# Nanobody variants against a GIY-YIG nuclease family protein

The site on this GIY-YIG nuclease family protein posed a problem of mixed chemistry. Its helical face and neighbouring strands placed nonpolar side chains among acidic and basic ones, so a binder had to cover greasy surface without stranding charges away from water. Nothing was measured at the bench: every structure and outcome here was computed.

Target sequence: MKTSSERKRELREQYKLMRPDMGIFAVICKPNSRYYLETTENLRGAMNSTEFKLNAGMHPKKALQKDWSEFGSEEFEIRILEQIEPDDMDESRAGYEDDLALLKIVWIERLTGENIELY

Starting nanobody: AVQLQASGGGFVQPGGSLRLSCAASGFTSSGDSLNWFRQAPGKEREFVSEISWVLGRTYYADSVKGRFTISRDNSKNTVYLQMNSLRAEDTATYYCAKGVRDPLGRLTIDYWGQGTQVTVSS

The predicted pose of the binder on its target:
Amino acid sequence: MKTSSERKRELREQYKLMRPDMGIFAVICKPNSRYYLETTENLRGAMNSTEFKLNAGMHPKKALQKDWSEFGSEEFEIRILEQIEPDDMDESRAGYEDDLALLKIVWIERLTGENIELY
Amino acid sequence: AVQLQASGGGFVQPGGSLRLSCAASGFTSSGDSLNWFRQAPGKEREFVSEISWVLGRTYYADSVKGRFTISRDNSKNTVYLQMNSLRAEDTATYYCAKGVRDPLGRLTIDYWGQGTQVTVSS
């Protein structure tokens, strides 16, 4: 049972999904629990573009495209896993590419530690 | 085992500053984070700030942005919350807590530390 504070944090994260932000998302194949991971500086745009490519048969990750076409889109979930909020001080530096690369490494380690296969 | 001990609370006048400390151990997962929450009398516990353990990224509730700064000591497992420009509304018990994300990215609080009282009053 979740505490009130845990519920509020979950709601805040849901609210962030309603506007552009950077982070990592997954396309999850429910039948085999296999994850495709992508980091981006524009989560909403990248998730929409990814779904469009998959529906059009044009996604560059061939194994993901094969499963999408074979199982159908309703057997997948496209989900934000984690967002990174820009820091005003950090925006005076080079872009967030290193932070996003590290974020992806963290998620790969988490998922493979749970015996989850990646695309 | 996880251990979290918050300290540094006290009485301060409006506009003043305090620095809270959280001595932390048992953070082993790359997805762990340390969080500050607060609870005023008669209110629900609310999120204040977070620092991710591996990434070092920081997050703040809107009500404290620009006034509070979370940081981690490079050489120690101690996280600080620097609280500046304090207001009466910041009066609360402050807790540090360990957050963990599951494979679906849902954040849950794994452990709560003991709280430290901050009172902002004339």
């Amino acid at each position: 049972m979740k505490t009130s504070s845990e519920r509020k944090r979950e709601l805040r994260e849901q609210y962030k999904l309603m506007r552009p932000d950077m982070g990592i998302f997954a396309v999850i194949c429910k039948p085999n629990s296999r994850y495709y991971l992508e980091t981006t500086e524009n989560l909403r745009g990248a998730m929409n573009s990814t779904e469009f490519k998959l529906n059009a048969g044009m996604h560059p990750k061939k194994a993901l495209q094969k499963d999408w076409s074979e199982f159908g889109s309703e057997e997948f979930e496209i989900r934000i896993l984690e967002q990174i909020e820009p820091d005003d001080m950090d925006e005076s530096r080079a872009g967030y590419e290193d932070d996003l690369a590290l974020l992806k490494i963290v998620w790969i380690e988490r998922l493979t530690g749970e015996n989850i296969e990646l695309y | 085992a996880v251990q979290l001990q918050a300290s540094g609370g006290g009485f301060v006048q409006p506009g003043g500053s305090l620095r809270l400390s959280c001595a932390a151990s048992g953070f082993t997962s790359s997805g762990d984070s340390l969080n500050w929450f607060r609870q005023a009398p008669g209110k629900e516990r609310e999120f204040v700030s977070e620092i991710s353990w591996v990434l070092g990224r920081t997050y703040y509730a809107d009500s404290v942005k620009g006034r509070f700064t979370i940081s981690r000591d490079n050489s120690k497992n101690t996280v600080y919350l620097q609280m500046n420009s304090l207001r009466a509304e910041d009066t609360a018990t402050y807790y540090c807590a360990k957050g963990v994300r599951d494979p679906l990215g849902r954040l849950t609080i794994d452990y709560w530390g003991q709280g430290t009282q901050v009172t902002v009053s004339s």

Numbering ran sequentially along each chain, without an antibody numbering scheme. All mutations were in the nanobody, and each mutant was built on and compared with the reference, the best design up to that point.

## S30L/R57K

S30 in CDR1 rested against target V106. R57 in CDR2 lay against target I84 and Y96, hydrogen-bonded to the backbone of target E85 and formed a salt bridge with target D99. The modelled interaction got stronger, and both mutations entered the reference.

L30 now met target E109. K57 kept both polar links and packed against target I84 and D99, while nanobody P103 gained contact with target L111. Added nonpolar surface or a better-fitting cation may have helped, but the two were not separated.

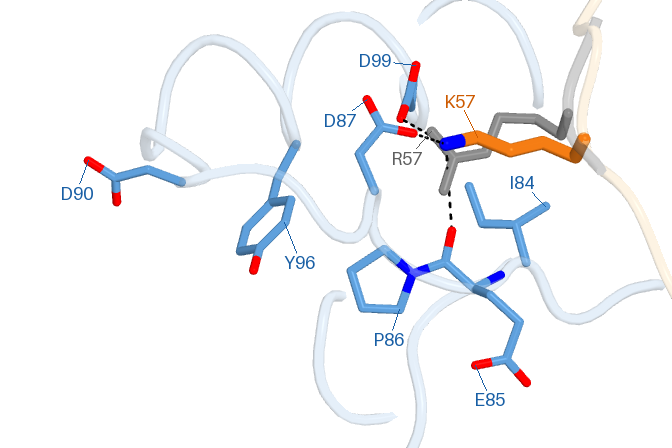
R57K near target I84, E85, Y96 and D99, with the old side chain gray, the new one orange and target residues blue. Here and below, any dashes link polar atoms that lie close in one sampled model; the discussion ignores those that don't recur across predictions.

## E50L/R101A

E50 in CDR2 paired with target R9. R101 in CDR3 formed salt bridges with target E13 and E82, lay against target E82, W107 and R110, and hydrogen-bonded to that arginine through its own backbone. Predicted binding was far weaker.

No reliable pose emerged. Removing salt bridges from two loops at once was a plausible cause.

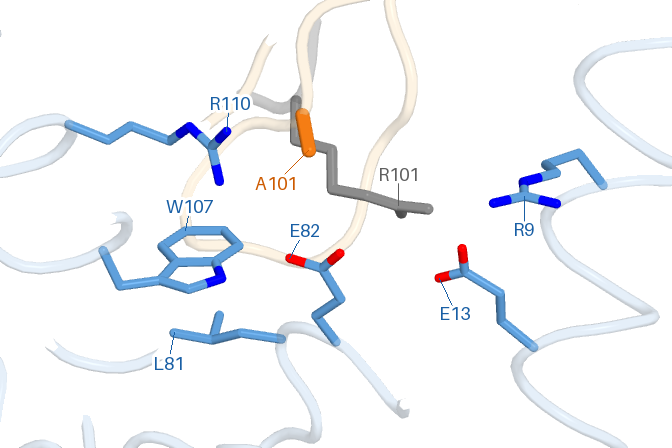
R101A on the reference pose, with target E13, E82, W107 and R110.

## E50T/G105I

Threonine replaced the partner of target R9, and isoleucine replaced a CDR3 glycine that only grazed target L81 and W107. The modelled interaction weakened sharply.

The nanobody could not be placed with confidence. The lost charge pair, crowding by the branched isoleucine, or both could have been responsible.

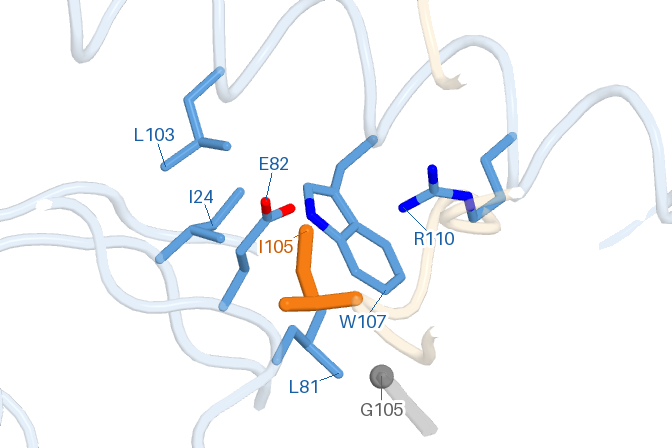
G105I on the reference pose, near target L81 and W107.

## L30N/E50W

L30 had leaned on target E109, and E50 had supplied the salt bridge to target R9. This mutant was predicted to bind much more weakly.

Its pose was uncertain. Every replacement of E50 had removed the charge and fared badly, which suggested a role for the acid, although each came with a second mutation.

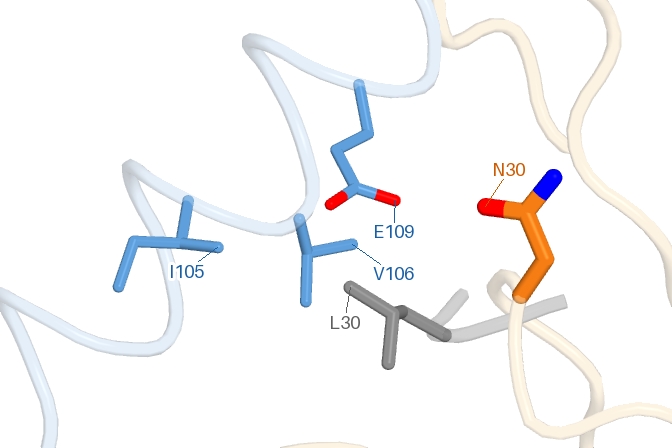
L30N on the reference pose, beside target I105, V106 and E109.

## Y59F

Y59 in CDR2 hydrogen-bonded to the backbone of target Q83, and phenylalanine kept its ring without the hydroxyl. Predicted binding became far weaker.

The pose shifted, and F59 had no stable contact with the target. Since nothing else was changed, the hydroxyl probably helped hold CDR2 in register with the target strand.

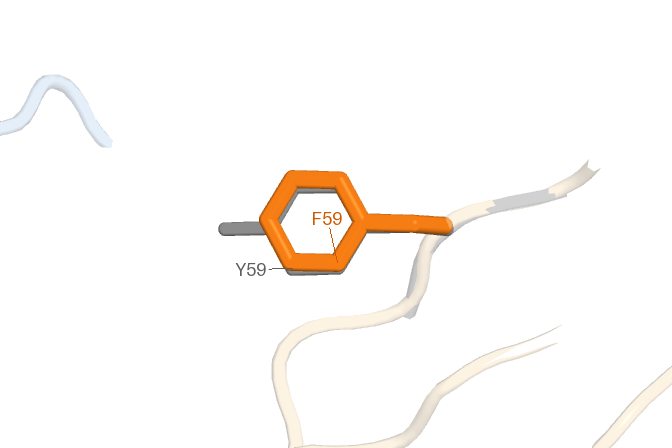
Y59F with the reference nanobody laid onto the mutant's pose, and no target residue within drawing range.

## R101E/D102F

In CDR3, R101 paired with target E13 and E82 and lay against target W107 and R110, both of which its neighbour D102 brushed. The result was a much weaker modelled interaction.

No dependable complex was obtained. Reversing the charge at 101 would have set an acid against acids, though the bulky F102 may also have disturbed the loop.

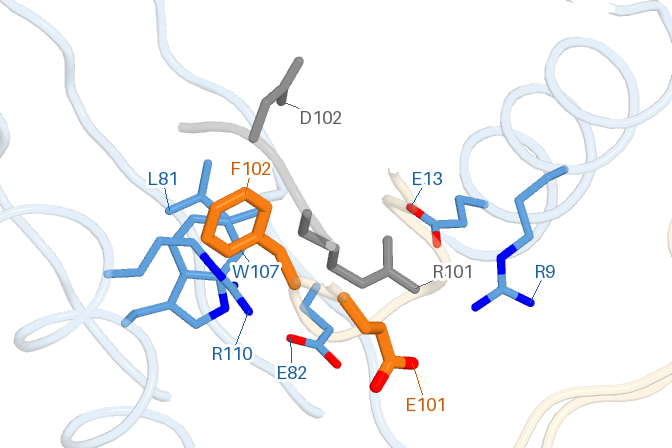
R101E/D102F on the reference pose, among target E13, E82, W107 and R110.

## L30D

Aspartate replaced the CDR1 leucine that rested on target E109. Binding was predicted to be far weaker.

The placement became unreliable. A short carboxylate probably faced repulsion from the target glutamate, while offering less nonpolar surface to lay against it.

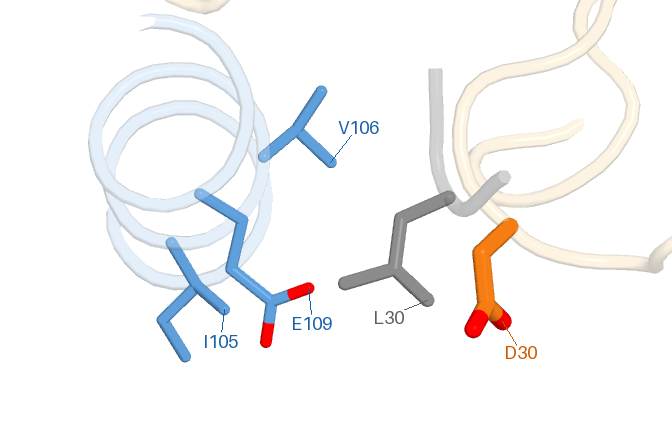
L30D on the reference pose, next to target I105, V106 and E109.

## K57E/P103G

K57 touched target I84, bonded to the target E85 backbone and paired with target D99. P103 in CDR3 nestled against target L111, E114 and I116, its backbone hydrogen-bonded to target Y35. The modelled interaction got much weaker.

No pose could be trusted. E57 may have repelled target D99, and glycine would have given up both the packing and the stiffness of the proline ring.

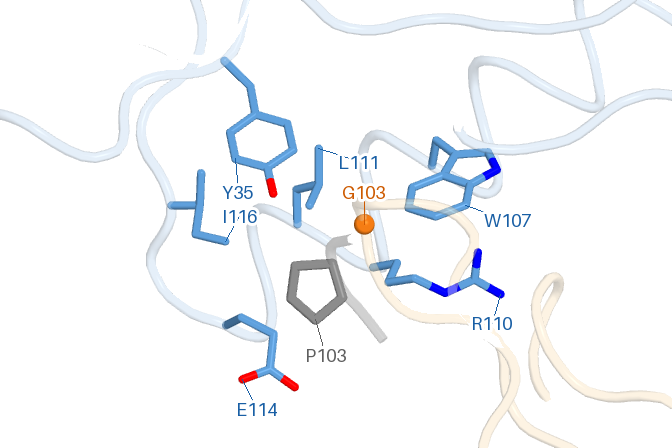
P103G on the reference pose, with target Y35, L111, E114 and I116.

## L30Y/L104E

L30 contacted target E109, while L104 in CDR3 lay along target R79 and hydrogen-bonded to it through its own backbone. Predicted binding weakened greatly.

The mutant had no well-defined pose. Glutamate might in principle have paired with target R79, but leucine's packing along the arginine may have mattered more.

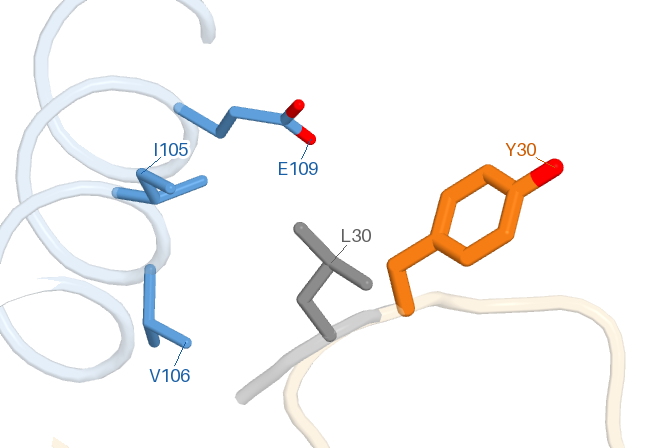
L30Y from the double mutant on the reference pose, near target I105, V106 and E109.

## L30Y

Here tyrosine alone replaced the leucine on target E109. Predicted binding was weaker.

Y30 reached target I105, V106 and E109, and its backbone hydrogen-bonded to the last of these. The added contacts did not explain the loss. Because the decline was milder than for L30Y/L104E, L104E appeared to carry a cost of its own.

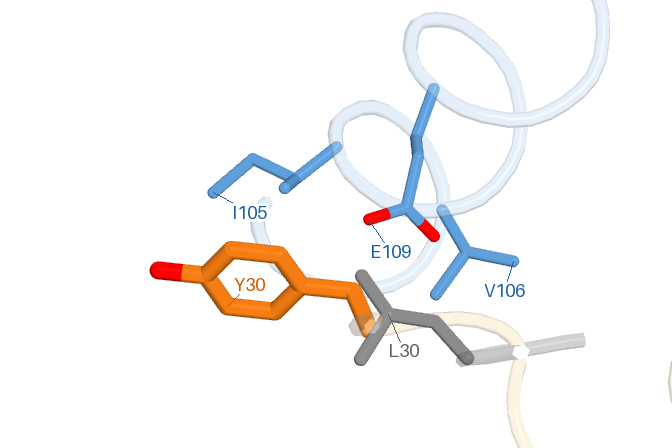
L30Y beside target I105, V106 and E109.

## L55K/T108R

L55 in CDR2 sat against target L102 and L103, whereas T108 in CDR3 had no regular target partner. A far weaker modelled interaction followed.

The binding geometry was unresolved. Pressing a lysine against two helical leucines was probably costly, although a contribution from R108 could not be excluded.

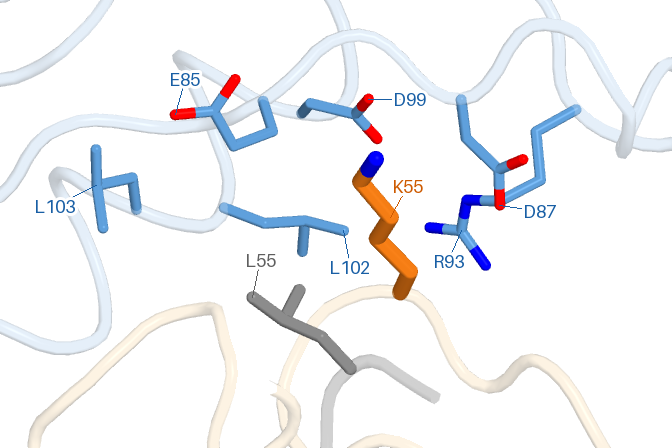
L55K near target D99, L102 and L103.

## T108V

T108, which made no lasting contact with the target, had its hydroxyl exchanged for a methyl group. Predicted binding was stronger, and V108 was carried forward.

The valine made no lasting contact either. Elsewhere, nanobody Y59 gained a hydrogen bond to target E82, and nanobody R101 stopped packing against that glutamate. The benefit seemed indirect, perhaps arising from how CDR3 settled against the rest of the nanobody.

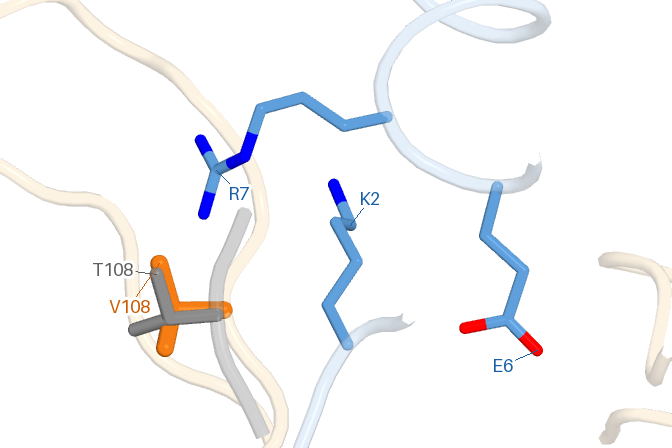
T108V with target K2, E6 and R7.

## K57R/G105M

K57, which engaged target I84, E85 and D99, reverted to arginine, and G105, at the edge of target L81 and W107, became methionine. The modelled interaction became far weaker.

No convincing pose remained. Arginine had been accommodated in the starting design, so a long side chain at 105 was the likelier cause.

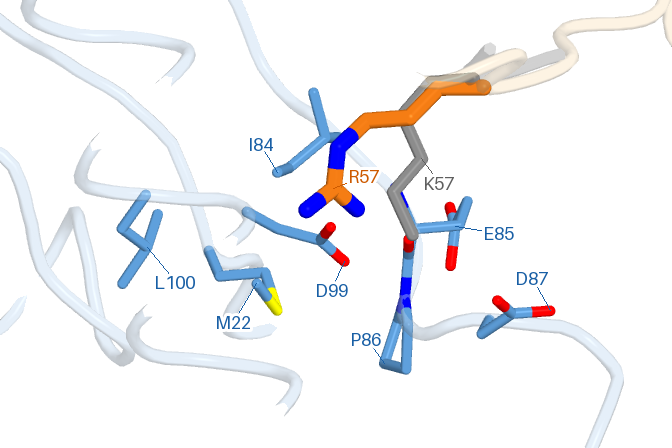
K57R on the reference pose, with target I84, E85 and D99.

## G105P

Proline alone replaced the glycine that skimmed target L81 and W107. Much weaker binding was predicted.

The complex was no longer confidently modelled. Isoleucine, methionine and proline at this position had all accompanied large losses, suggesting that the loop needed glycine's small size or backbone freedom.

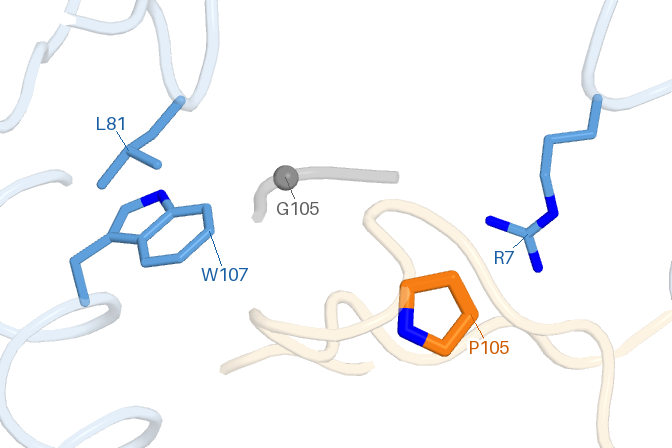
G105P on the reference pose, near target R7, L81 and W107.

## D102E/L104Y

D102 lightly touched target W107 and R110, and L104 held target R79 through packing and a backbone hydrogen bond. The pair left the modelled interaction far weaker.

New contacts could not be assigned reliably. Both side chains grew without changing charge, so a poor steric fit at the CDR3 tip was plausible.

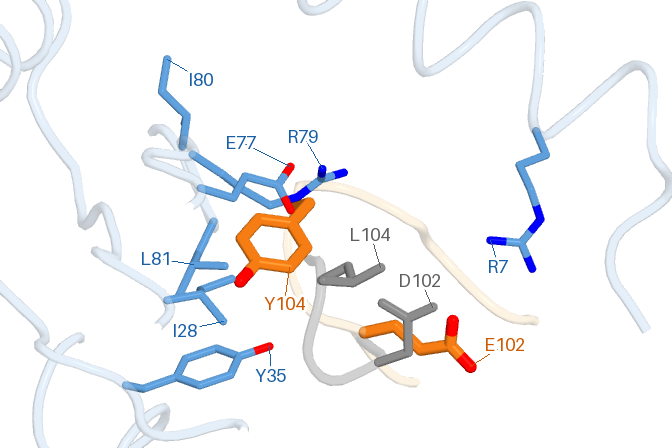
D102E/L104Y on the reference pose, with target I28, Y35, R79 and L81.

## L30I/R101Y

In this reference, L30 rested on target E109 and R101 on target W107 and R110. Their backbones hydrogen-bonded to target E109 and R110, respectively. Predicted binding was much weaker.

The nanobody found no secure placement. A rigid, neutral ring may have substituted poorly for the flexible arginine, though isoleucine's branching could also have mattered.

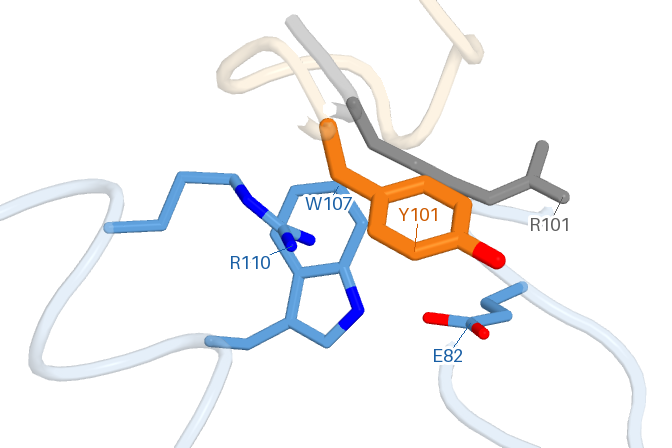
R101Y on the reference pose, among target E82, W107 and R110.

## K57F/V100N

K57 lay against target I84 and D99, with a salt bridge to the latter and a hydrogen bond to the target E85 backbone. V100 in CDR3 had no consistent target contact. The modelled interaction grew stronger, and this mutant became the reference.

F57 gave up both polar links and packed against target I84, D99 and L103, while N100 hydrogen-bonded to target R110. Nanobody Y59 traded packing on target I84 for target E82, and nanobody V54 lost contact with target L102. The salt bridge at 57 thus appeared dispensable in this setting. The gain could have come from the ring's nonpolar packing, the new hydrogen bond or both.

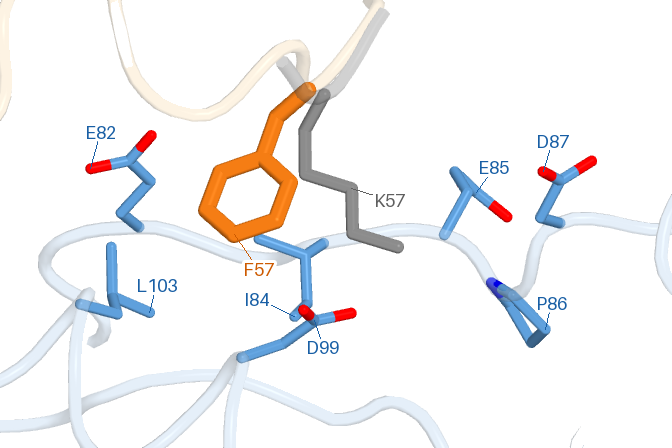
K57F with target I84, E85, D99 and L103.

## L30F/G31D

In CDR1, L30 lay on target E109, and G31 made glancing contact with target V106 and R110. Predicted binding turned out far weaker, and the reference was kept.

There was no trustworthy pose to inspect. The ring may have fitted poorly, in line with L30Y, or aspartate may have crowded the target helix.

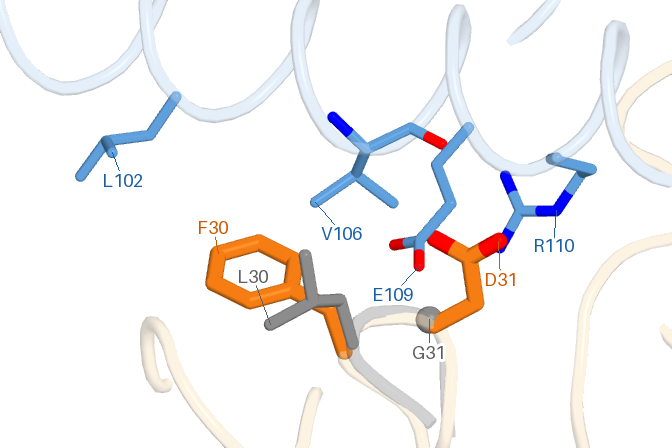
L30F/G31D on the reference pose, beside target L102, V106, E109 and R110.

## S30L/R57F/V100N/T108V

The best design of the series differed from the start by these four mutations. Its interface was confidently modelled, and its predicted binding was far stronger than that of the starting nanobody.

Final sequence: AVQLQASGGGFVQPGGSLRLSCAASGFTSLGDSLNWFRQAPGKEREFVSEISWVLGFTYYADSVKGRFTISRDNSKNTVYLQMNSLRAEDTATYYCAKGNRDPLGRLVIDYWGQGTQVTVSS

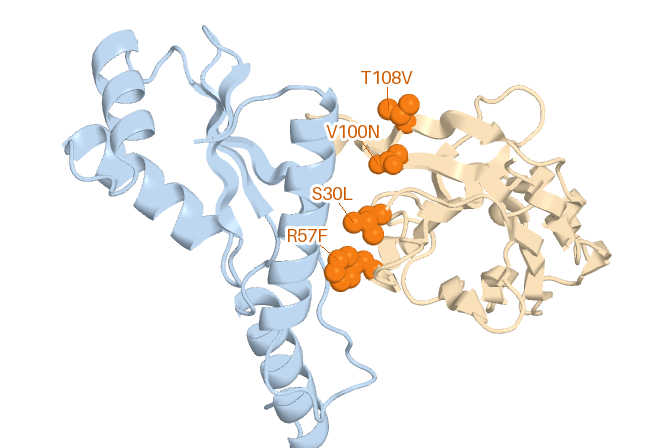
The whole final complex, with the target pale blue, the nanobody pale orange and the side chains that differ from the start as orange spheres.

## What the target asked of a binder

The predictions favoured a closely fitted CDR3. R101 supplied a long, positive side chain that paired with target E82 and lay against target W107 and R110, while the amide of N100 offered that target arginine a hydrogen bond. The P103 ring covered target L111, E114 and I116, the aliphatic L104 followed target R79, and their backbones bonded to target Y35 and R79, respectively. Glycine was preferred at 105 and valine at 108, despite little or no direct contact.

In CDR2, the favoured design put nonpolar side chains on nonpolar surface, with L55 on target L102 and F57 against target I84 and L103. It kept the hydroxyl of Y59, which bonded to target E82, and the acid at 50, which was never tested alone. In CDR1, leucine was the best-supported choice at 30, opposite target E109.

The clearest predicted liabilities were aspartate at 30, loss of the Y59 hydroxyl and proline at 105, with tyrosine at 30 a milder one. Paired mutations argued, less decisively, against removing E50, R101 or P103, placing lysine at 55 or an acid at 31, 57 or 104, and adding bulk at the CDR3 tip.